A nanobody against a Myxococcales thioredoxin family protein

The starting design is a 124-residue nanobody that uses all three CDR loops to sit against a thioredoxin family protein from a Myxococcales bacterium. All structures here are models, and every change in binding comes from prediction, not from experiment. Residues are numbered sequentially along each chain, not by an antibody scheme.

Target sequence: MRVTMVKKRLLSGEECPKCIEATAFLDGKGVLGRIDEVVWFDERTPGGGPGGALAEAHGMTRAPFFLVDRQGRVEAFDSVMRVYKLL

Starting nanobody: EVQLVESGGGLVRAGGSLRLSCAASLRPDLRASATVGWFRQDPGKEREFVAAIRWWNGRTSYPDSVKGRFTISKDNARNAVYLQMNNLKPEDTAVYYCAVKNGFSLRPEGYDYWGQGTQVTVSS

Predicted structure:
């Protein structure tokens, strides 16, 4: 199982507060190390950059979201609570 | 832009110590979600994982070959990562590389950014 977390960078240059909260939640639960890769949706980049491409491909409209790859099958989650149950 | 510059390599006798430094010029967003690792490589061999530290919470990982002898640490104020190498053996002779990945896993895979390396030579 491979887990990608997509985070958002705001126009201000700051990390999205919900992304910070989700990271702290996973850390507090002792499962932060289960996040293999972080990809950024950057509001300052047209289309959001690499994170924007992932958001479009998976129909995601909010950050953070998570992509869980199980044996080549990718499922998207926009809830840290739902992804936590798999970690 | 990400820049990684290693220093502190050199020649040391077996049983000696060295401290390697990695000056990590990371963007703040990359740093907060980054894991920094040390790897080493002998000529003609595959690169070997040596240590990792997760920037977010300072958690570390080591392979058995260096556990108890090597310590990775970070200095937030200096944006630096260190590898303290004690009780060095001739087998530790290699070029040592600092590397960074954007993710929280301490496993050896997925490193995207690499320094140019620093030579460590341990004589008998």
């Amino acid at each position: 199982m491979r887990v990608t977390m997509v985070k958002k960078r705001l126009l201000s240059g700051e990390e999205c507060p919900k992304c910070i909260e989700a990271t702290a939640f996973l850390d507090g639960k002792g499962v932060l190390g289960r996040i293999d890769e972080v990809v950024w949706f950057d509001e300052r980049t047209p289309g959001g950059g690499p994170g924007g491409a992932l958001a479009e491909a998976h129909g995601m409209t909010r950050a953070p979201f998570f992509l869980v790859d199980r044996q080549g099958r990718v499922e998207a989650f926009d809830s840290v609570m739902r992804v936590y149950k798999l970690l | 832009e990400v820049q990684l510059v290693e220093s502190g390599g050199g020649l040391v006798r077996a049983g000696g110590s060295l401290r390697l430094s990695c000056a990590a010029s990371l963007r703040p967003d990359l740093r907060a979600s980054a894991t920094v690792g040390w790897f080493r490589q002998d000529p003609g061999k595959e690169r070997e994982f040596v240590a990792a530290i997760r920037w977010w919470n300072g958690r570390t990982s080591y392979p058995d070959s260096v556990k108890g002898r090597f310590t990775i640490s970070k200095d937030n104020a200096r944006n630096a990562v260190y590898l303290q190498m004690n009780n060095l053996k001739p087998e530790d002779t290699a070029v040592y590389y600092c590397a960074v990945k954007n993710g929280f896993s301490l496993r050896p895979e997925g490193y995207d950014y690499w320094g140019q390396g620093t030579q460590v030579t341990v004589s008998s």

In CDR3, the binder's N102 forms a backbone hydrogen bond with the target's strand residue V38, while F104 and S105 bond to the backbone of target I35. The F104 ring lies against target T23, L32, I35 and V38. In CDR2, W56 covers the target's helical residues T23, A24 and L32, and both W56 and N57 hydrogen-bond to target D27. In CDR1, D29 rests on target W40 and S33 on target V38. All mutations are in the binder, and each variant is compared with the working design, the best one up to that point.

With F104R+R107G, both in CDR3, predicted affinity is much lower. The model cannot place this variant reliably. R107 has no steady contact beforehand, whereas F104 fills a largely hydrophobic patch on the target. Putting a charge there is the likelier problem, though the two mutations are not separated.

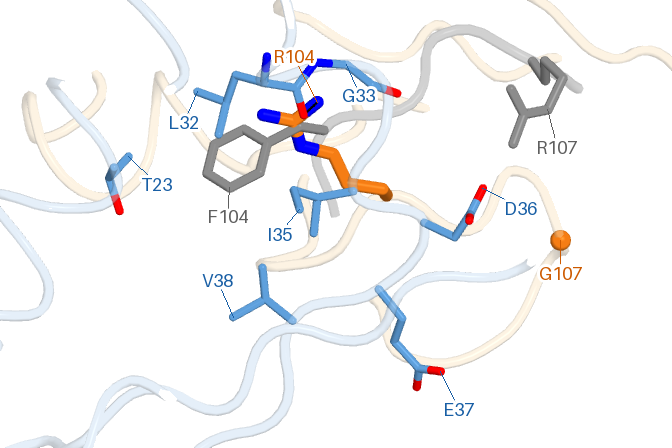
F104R+R107G near target T23, L32, I35 and V38, with old side chains in gray, new ones in orange and target residues in blue. The close-ups each come from a single predicted structure, whose polar contacts are dashed; only those that persist from model to model count as bonds in the text.

A32S+S105N, in CDR1 and CDR3, gives much higher predicted affinity. A32 has no steady partner, but the serine hydroxyl can donate a hydrogen bond, and S32 reaches target E15. N105 keeps the backbone bond to target I35 and adds bonds to target D36, including its backbone. Both mutations place a donor beside an acidic residue, and either may account for the gain. This becomes the working design.

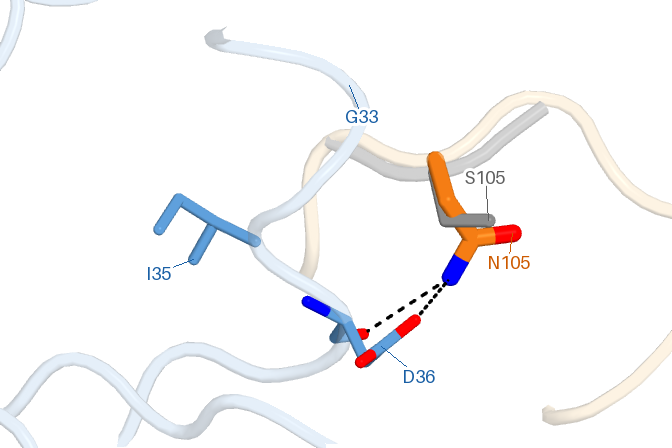
S105N beside target G33, I35 and D36.

For P28L+G103V, in CDR1 and CDR3, predicted affinity is far lower. No dependable binding mode emerges. The binder's P28 only grazes target R9, and G103 lies lightly along target I35 to V38. Since G103 sits between residues that bond to the target's backbone, a branched side chain may crowd that pairing. Losing the proline could also loosen CDR1.

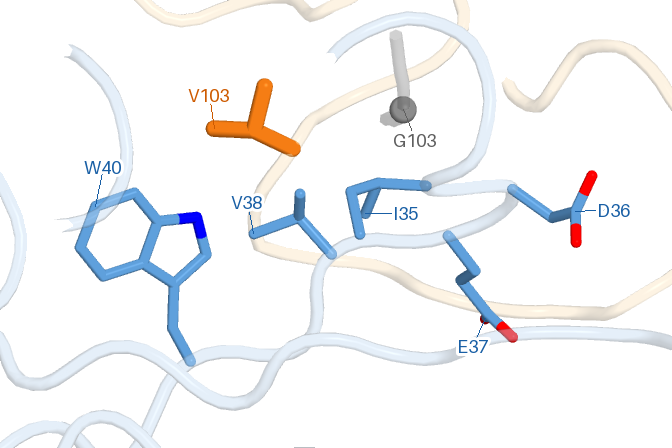
G103V overlaid on the earlier design's pose, beside target I35 to V38.

S33G+W56R, in CDR1 and CDR2, leaves predicted affinity much lower. In the working design, the binder's S33 hydrogen-bonds to target K7 and touches V38; glycine loses the bond and most of the contact. R56 forms a salt bridge with target D27 and still meets T23, but gives up the tryptophan's cover of A24 and L32. The charge pair apparently cannot repay the combined losses.

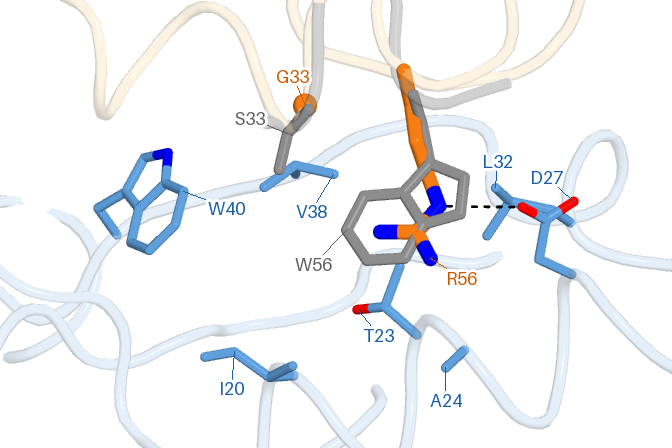
W56R and S33G with target T23, A24, D27, L32 and V38.

Predicted affinity for the CDR3 pair F104S+R107F is much lower. The variant's position on the target is uncertain. Serine is too small and polar to replace the F104 ring on the hydrophobic patch. In this working design R107 also forms a salt bridge with target D36, which phenylalanine cannot do, so both mutations plausibly cost something.

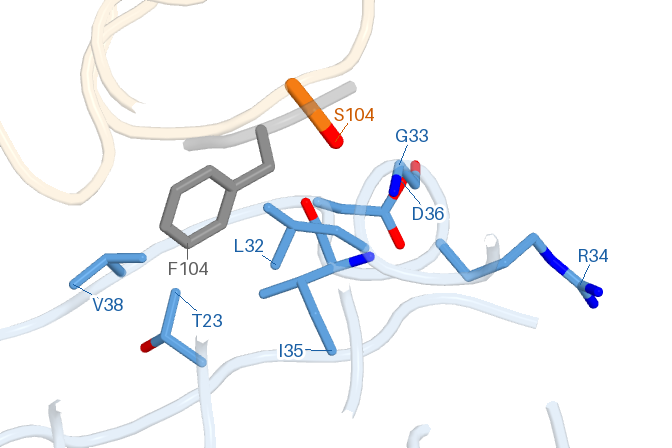
F104S overlaid on the earlier design's pose, near target T23, L32, I35 and V38.

S32W+R54G, in CDR1 and CDR2, also has far lower predicted affinity. The model settles on no trustworthy complex. Tryptophan replaces the small hydroxyl that bonds to target E15 and may be too bulky there. R54 only brushes target L32 and G33, but glycine could make CDR2 more flexible.

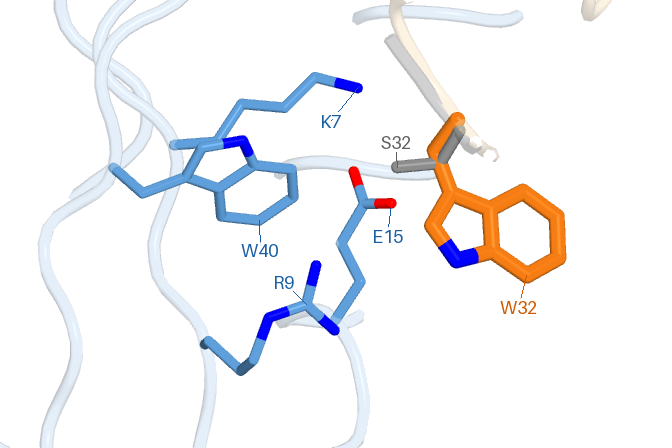
S32W among target K7, R9, E15 and W40.

With D29E+S33I, both in CDR1, predicted affinity is higher. The binder's D29 rests against target R9 at this stage, and E29 keeps that contact while adding a hydrogen bond involving the backbone. I33 trades the serine's bond to target K7 for nonpolar contact with K7, V38 and W40. That broader coverage may outweigh what is lost elsewhere: the S32 bond to target E15, the N102 packing against target V38 and the N105 bond to the backbone of target D36. Both mutations enter the working design.

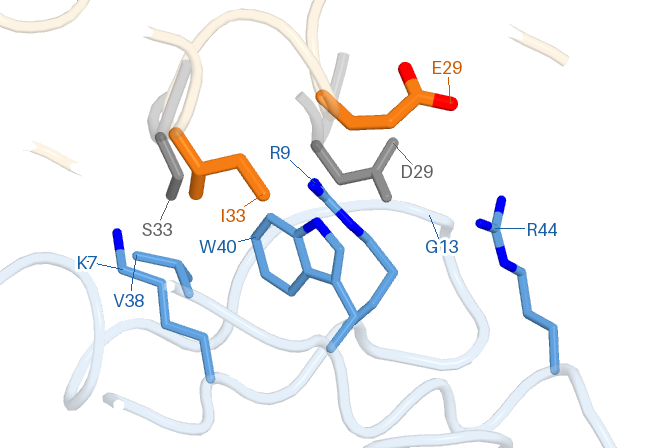
S33I and D29E with target K7, R9, V38 and W40.

The CDR2 pair R54Q+W56S makes predicted affinity much lower. R54 now lies against target L32, which glutamine hardly reaches. S56 loses the tryptophan's contacts with target T23, A24 and D27 and keeps only a faint touch on L32. The binder's R59 picks up a salt bridge with target D27, but as with W56R, ion pairing does not seem to replace a broad aromatic surface.

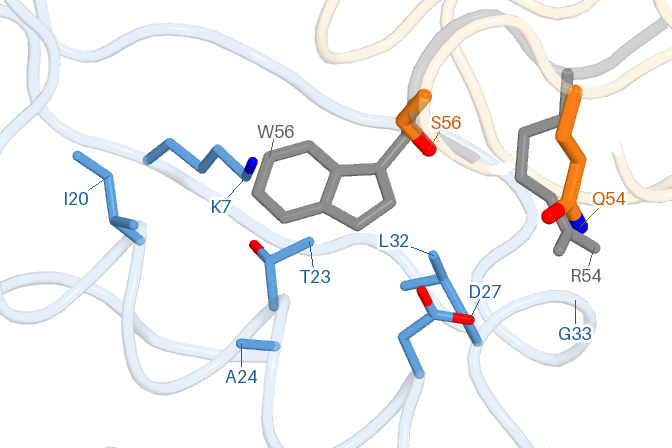
W56S and R54Q facing target T23, A24, D27, L32 and G33.

E29D+R59E, in CDR1 and CDR2, yields higher predicted affinity. Aspartate returns to binder position 29, now with isoleucine at 33, and forms a salt bridge with target R9 while hydrogen-bonding to and resting on target W40. The shorter acid seems to fit this spot better. Neither R59 nor E59 has a steady target contact, so any contribution from that mutation is unexplained. The pair is carried forward.

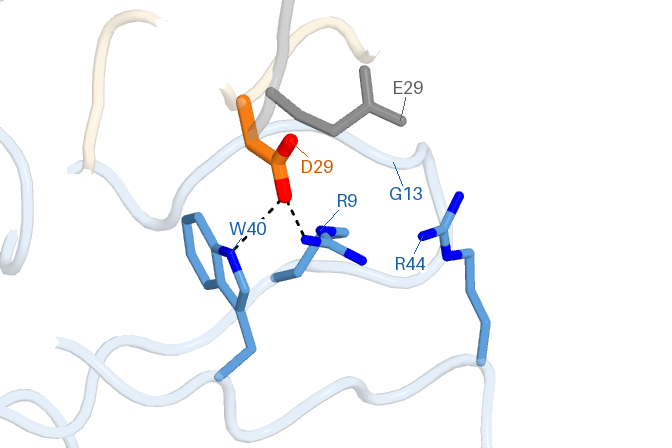
E29D beside target R9, W40 and R44.

For I33V+N57R, in CDR1 and CDR2, predicted affinity is much lower. V33 still meets target V38 and W40 and also touches K7. R57 replaces the asparagine's hydrogen bond and close contact with target D27 by a salt bridge. These contacts do not explain so large a drop, although a long arginine may fit poorly where a compact amide sat.

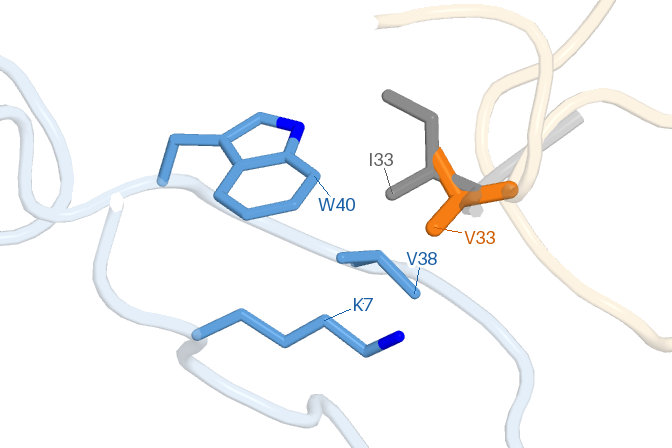
I33V with target K7, V38 and W40.

N102D+N105D in CDR3 results in far lower predicted affinity. The model finds no reliable placement. The original asparagines bond to the backbone at target V38 and I35, and N105 also bonds to target D36. Aspartate is similar in size but lacks the amide donor, and its negative charge is probably repelled by the target's D36 and E37.

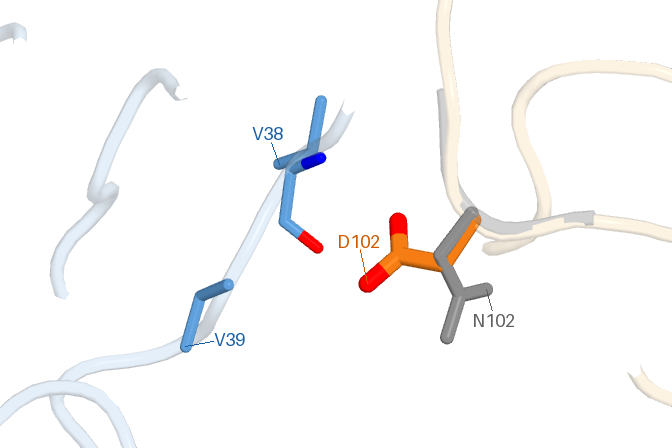
N102D overlaid on the earlier design's pose, beside target V38 and V39.

Predicted affinity is much lower with R54Y+R107N, in CDR2 and CDR3. How this variant would sit is unclear. A rigid ring replaces the flexible arginine lying against target L32, and neutral asparagine cannot keep the R107 salt bridge to target D36. Losing positive charge against an acidic surface may contribute.

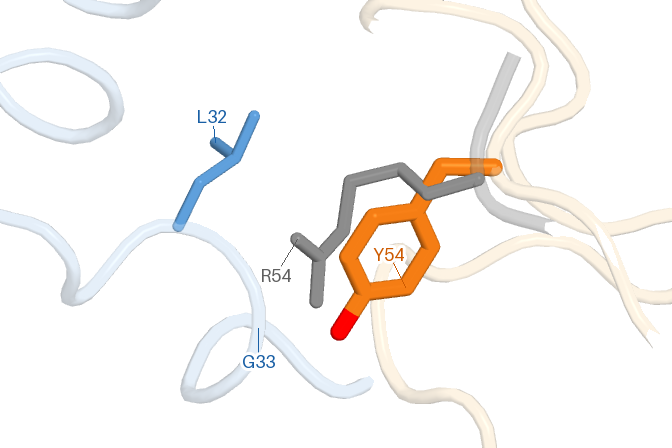
R54Y beside target L32 and G33.

D29Q+G103A, in CDR1 and CDR3, has much lower predicted affinity. It too lacks a well-defined complex. Glutamine removes the charge that pairs with target R9, and alanine adds a methyl group where CDR3 runs close along target I35 to V38. Either could be responsible.

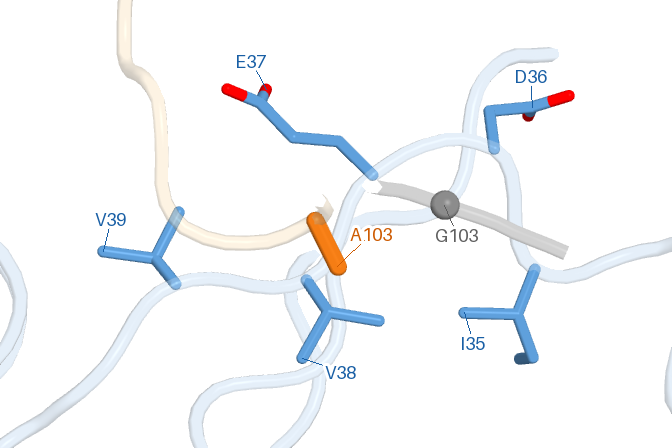
G103A overlaid on the earlier design's pose, along target I35 to V39.

With R27Y+R54L, in CDR1 and CDR2, predicted affinity is far lower. Y27 makes no steady contact but removes the like-charge approach between the binder's R27 and target R44. L54 still lies against target L32, and the binder's F104 gains contact with target K7. These changes look harmless or helpful, so the contacts leave the result unexplained.

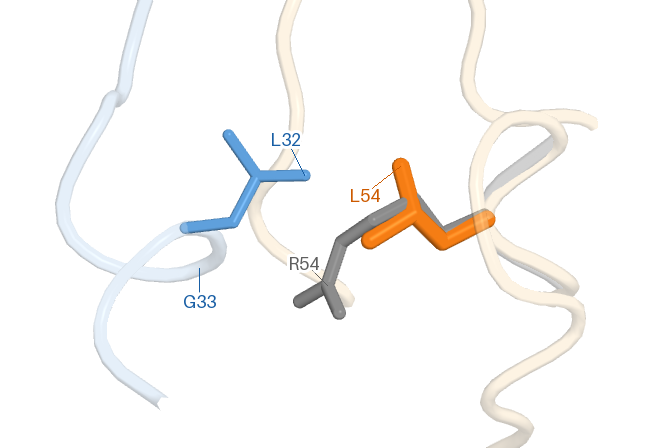
R54L beside target L32 and G33.

R54E+G103A, in CDR2 and CDR3, gives much lower predicted affinity. No binding mode is modelled with confidence. Glutamate reverses the charge beside target L32, on a surface that also carries D27 and D36. The alanine may again crowd the backbone pairing, but its share of the loss is unknown.

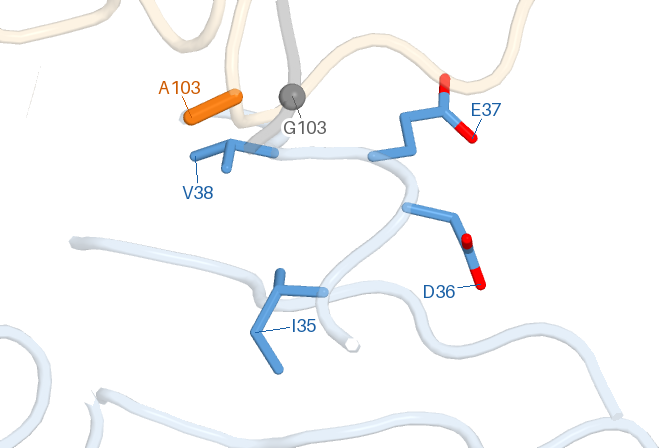
G103A overlaid on the earlier design's pose, along target I35 to V38.

For the CDR3 pair F104L+N105S, predicted affinity is lower. L104 keeps the backbone bond to target I35 and the contacts with L32, I35 and V38, but no longer reaches T23. S105 loses the bonds to target I35 and D36. The whole binder shifts: D29 loses its salt bridge with target R9, I33 leaves target V38 and W40, and the binder's R31 comes near the like-charged R9. CDR3 thus appears to help position CDR1.

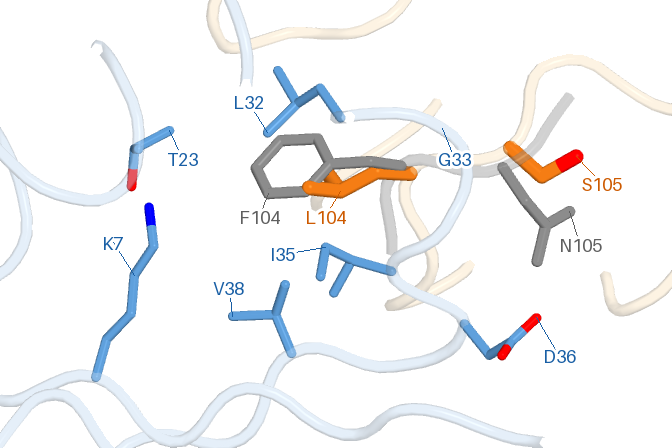
F104L+N105S with target T23, L32, I35, D36 and V38.

D29S+F104L, in CDR1 and CDR3, leaves predicted affinity much lower. L104 again holds most of the hydrophobic patch but misses target T23. S29 only skims target R9, without the salt bridge or the contacts with W40. The drop is larger than for F104L+N105S, which suggests that the aspartate matters, though the two variants also differ at binder position 105.

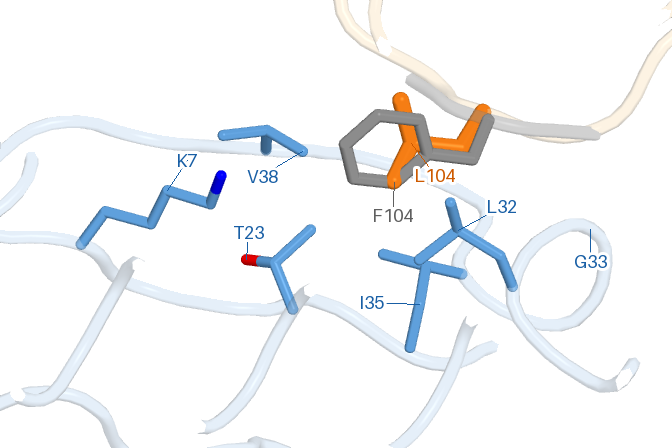
F104L among target T23, L32, I35 and V38.

Predicted affinity for D29S+G103P, in CDR1 and CDR3, is far lower. The model cannot dock it convincingly. Serine again removes the charge facing target R9. Proline adds bulk and restricts the backbone, which probably disturbs the bonds that the neighboring N102 and F104 make to the target.

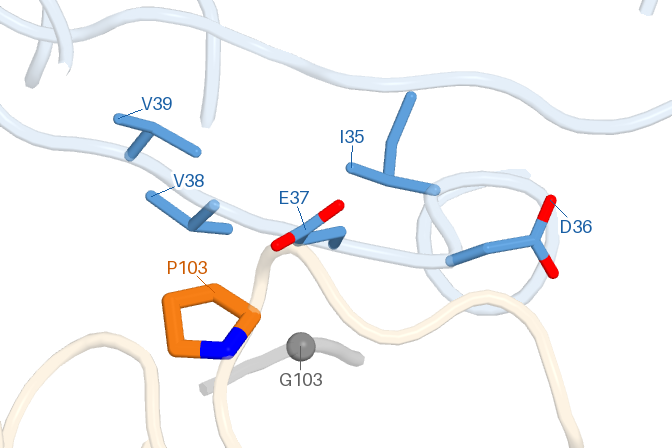
G103P overlaid on the earlier design's pose, along target I35 to V39.

With D29L+N57H, in CDR1 and CDR2, predicted affinity is much lower. The placement is again unreliable. Leucine can neither pair with target R9 nor hydrogen-bond to W40, and the histidine ring may not reproduce the asparagine's fit against target D27.

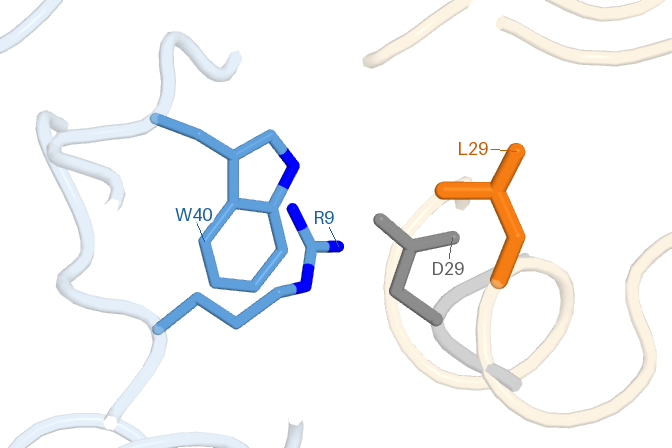
D29L beside target R9 and W40.

The best design overall is the one reached with E29D+R59E. It differs from the start by A32S+S33I+R59E+S105N, has much higher predicted affinity, and its interface is modelled with confidence. In it, the binder's S32 again bonds to target E15, and also meets W40 and bonds to K7 through the backbone.

Final nanobody: EVQLVESGGGLVRAGGSLRLSCAASLRPDLRSIATVGWFRQDPGKEREFVAAIRWWNGETSYPDSVKGRFTISKDNARNAVYLQMNNLKPEDTAVYYCAVKNGFNLRPEGYDYWGQGTQVTVSS

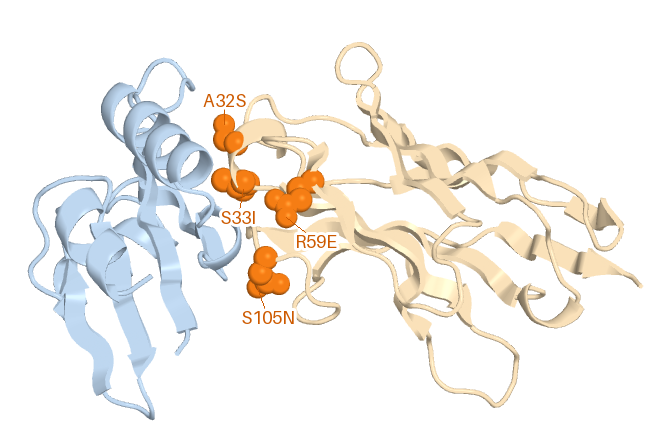
The final complex, with the target in pale blue, the binder in pale orange and the side chains that differ from the start as orange spheres.

On this target, the predictions favor a CDR3 that pairs with the backbone at I35 and V38, with N102 and F104 flanking a glycine at binder position 103. They favor large aromatics, F104 and W56, over the patch formed by target T23, A24, L32, I35 and V38, and isoleucine at binder position 33 against target V38 and W40. Around this core, the preferred polar groups are a short acid at 29 for target R9 and W40, a small hydroxyl at 32 for target E15, neutral amides at 57 and 105 for target D27 and D36, and arginines at 54 and 107, beside target L32 and D36.

The predictions argue against adding a side chain at binder position 103, shrinking or charging either aromatic, neutralizing D29, or placing acids near target D36 and E37. New salt bridges to target D27 do not rescue any variant that forms them. Because every variant carries two mutations, these preferences are inferences, firmest where several variants agree.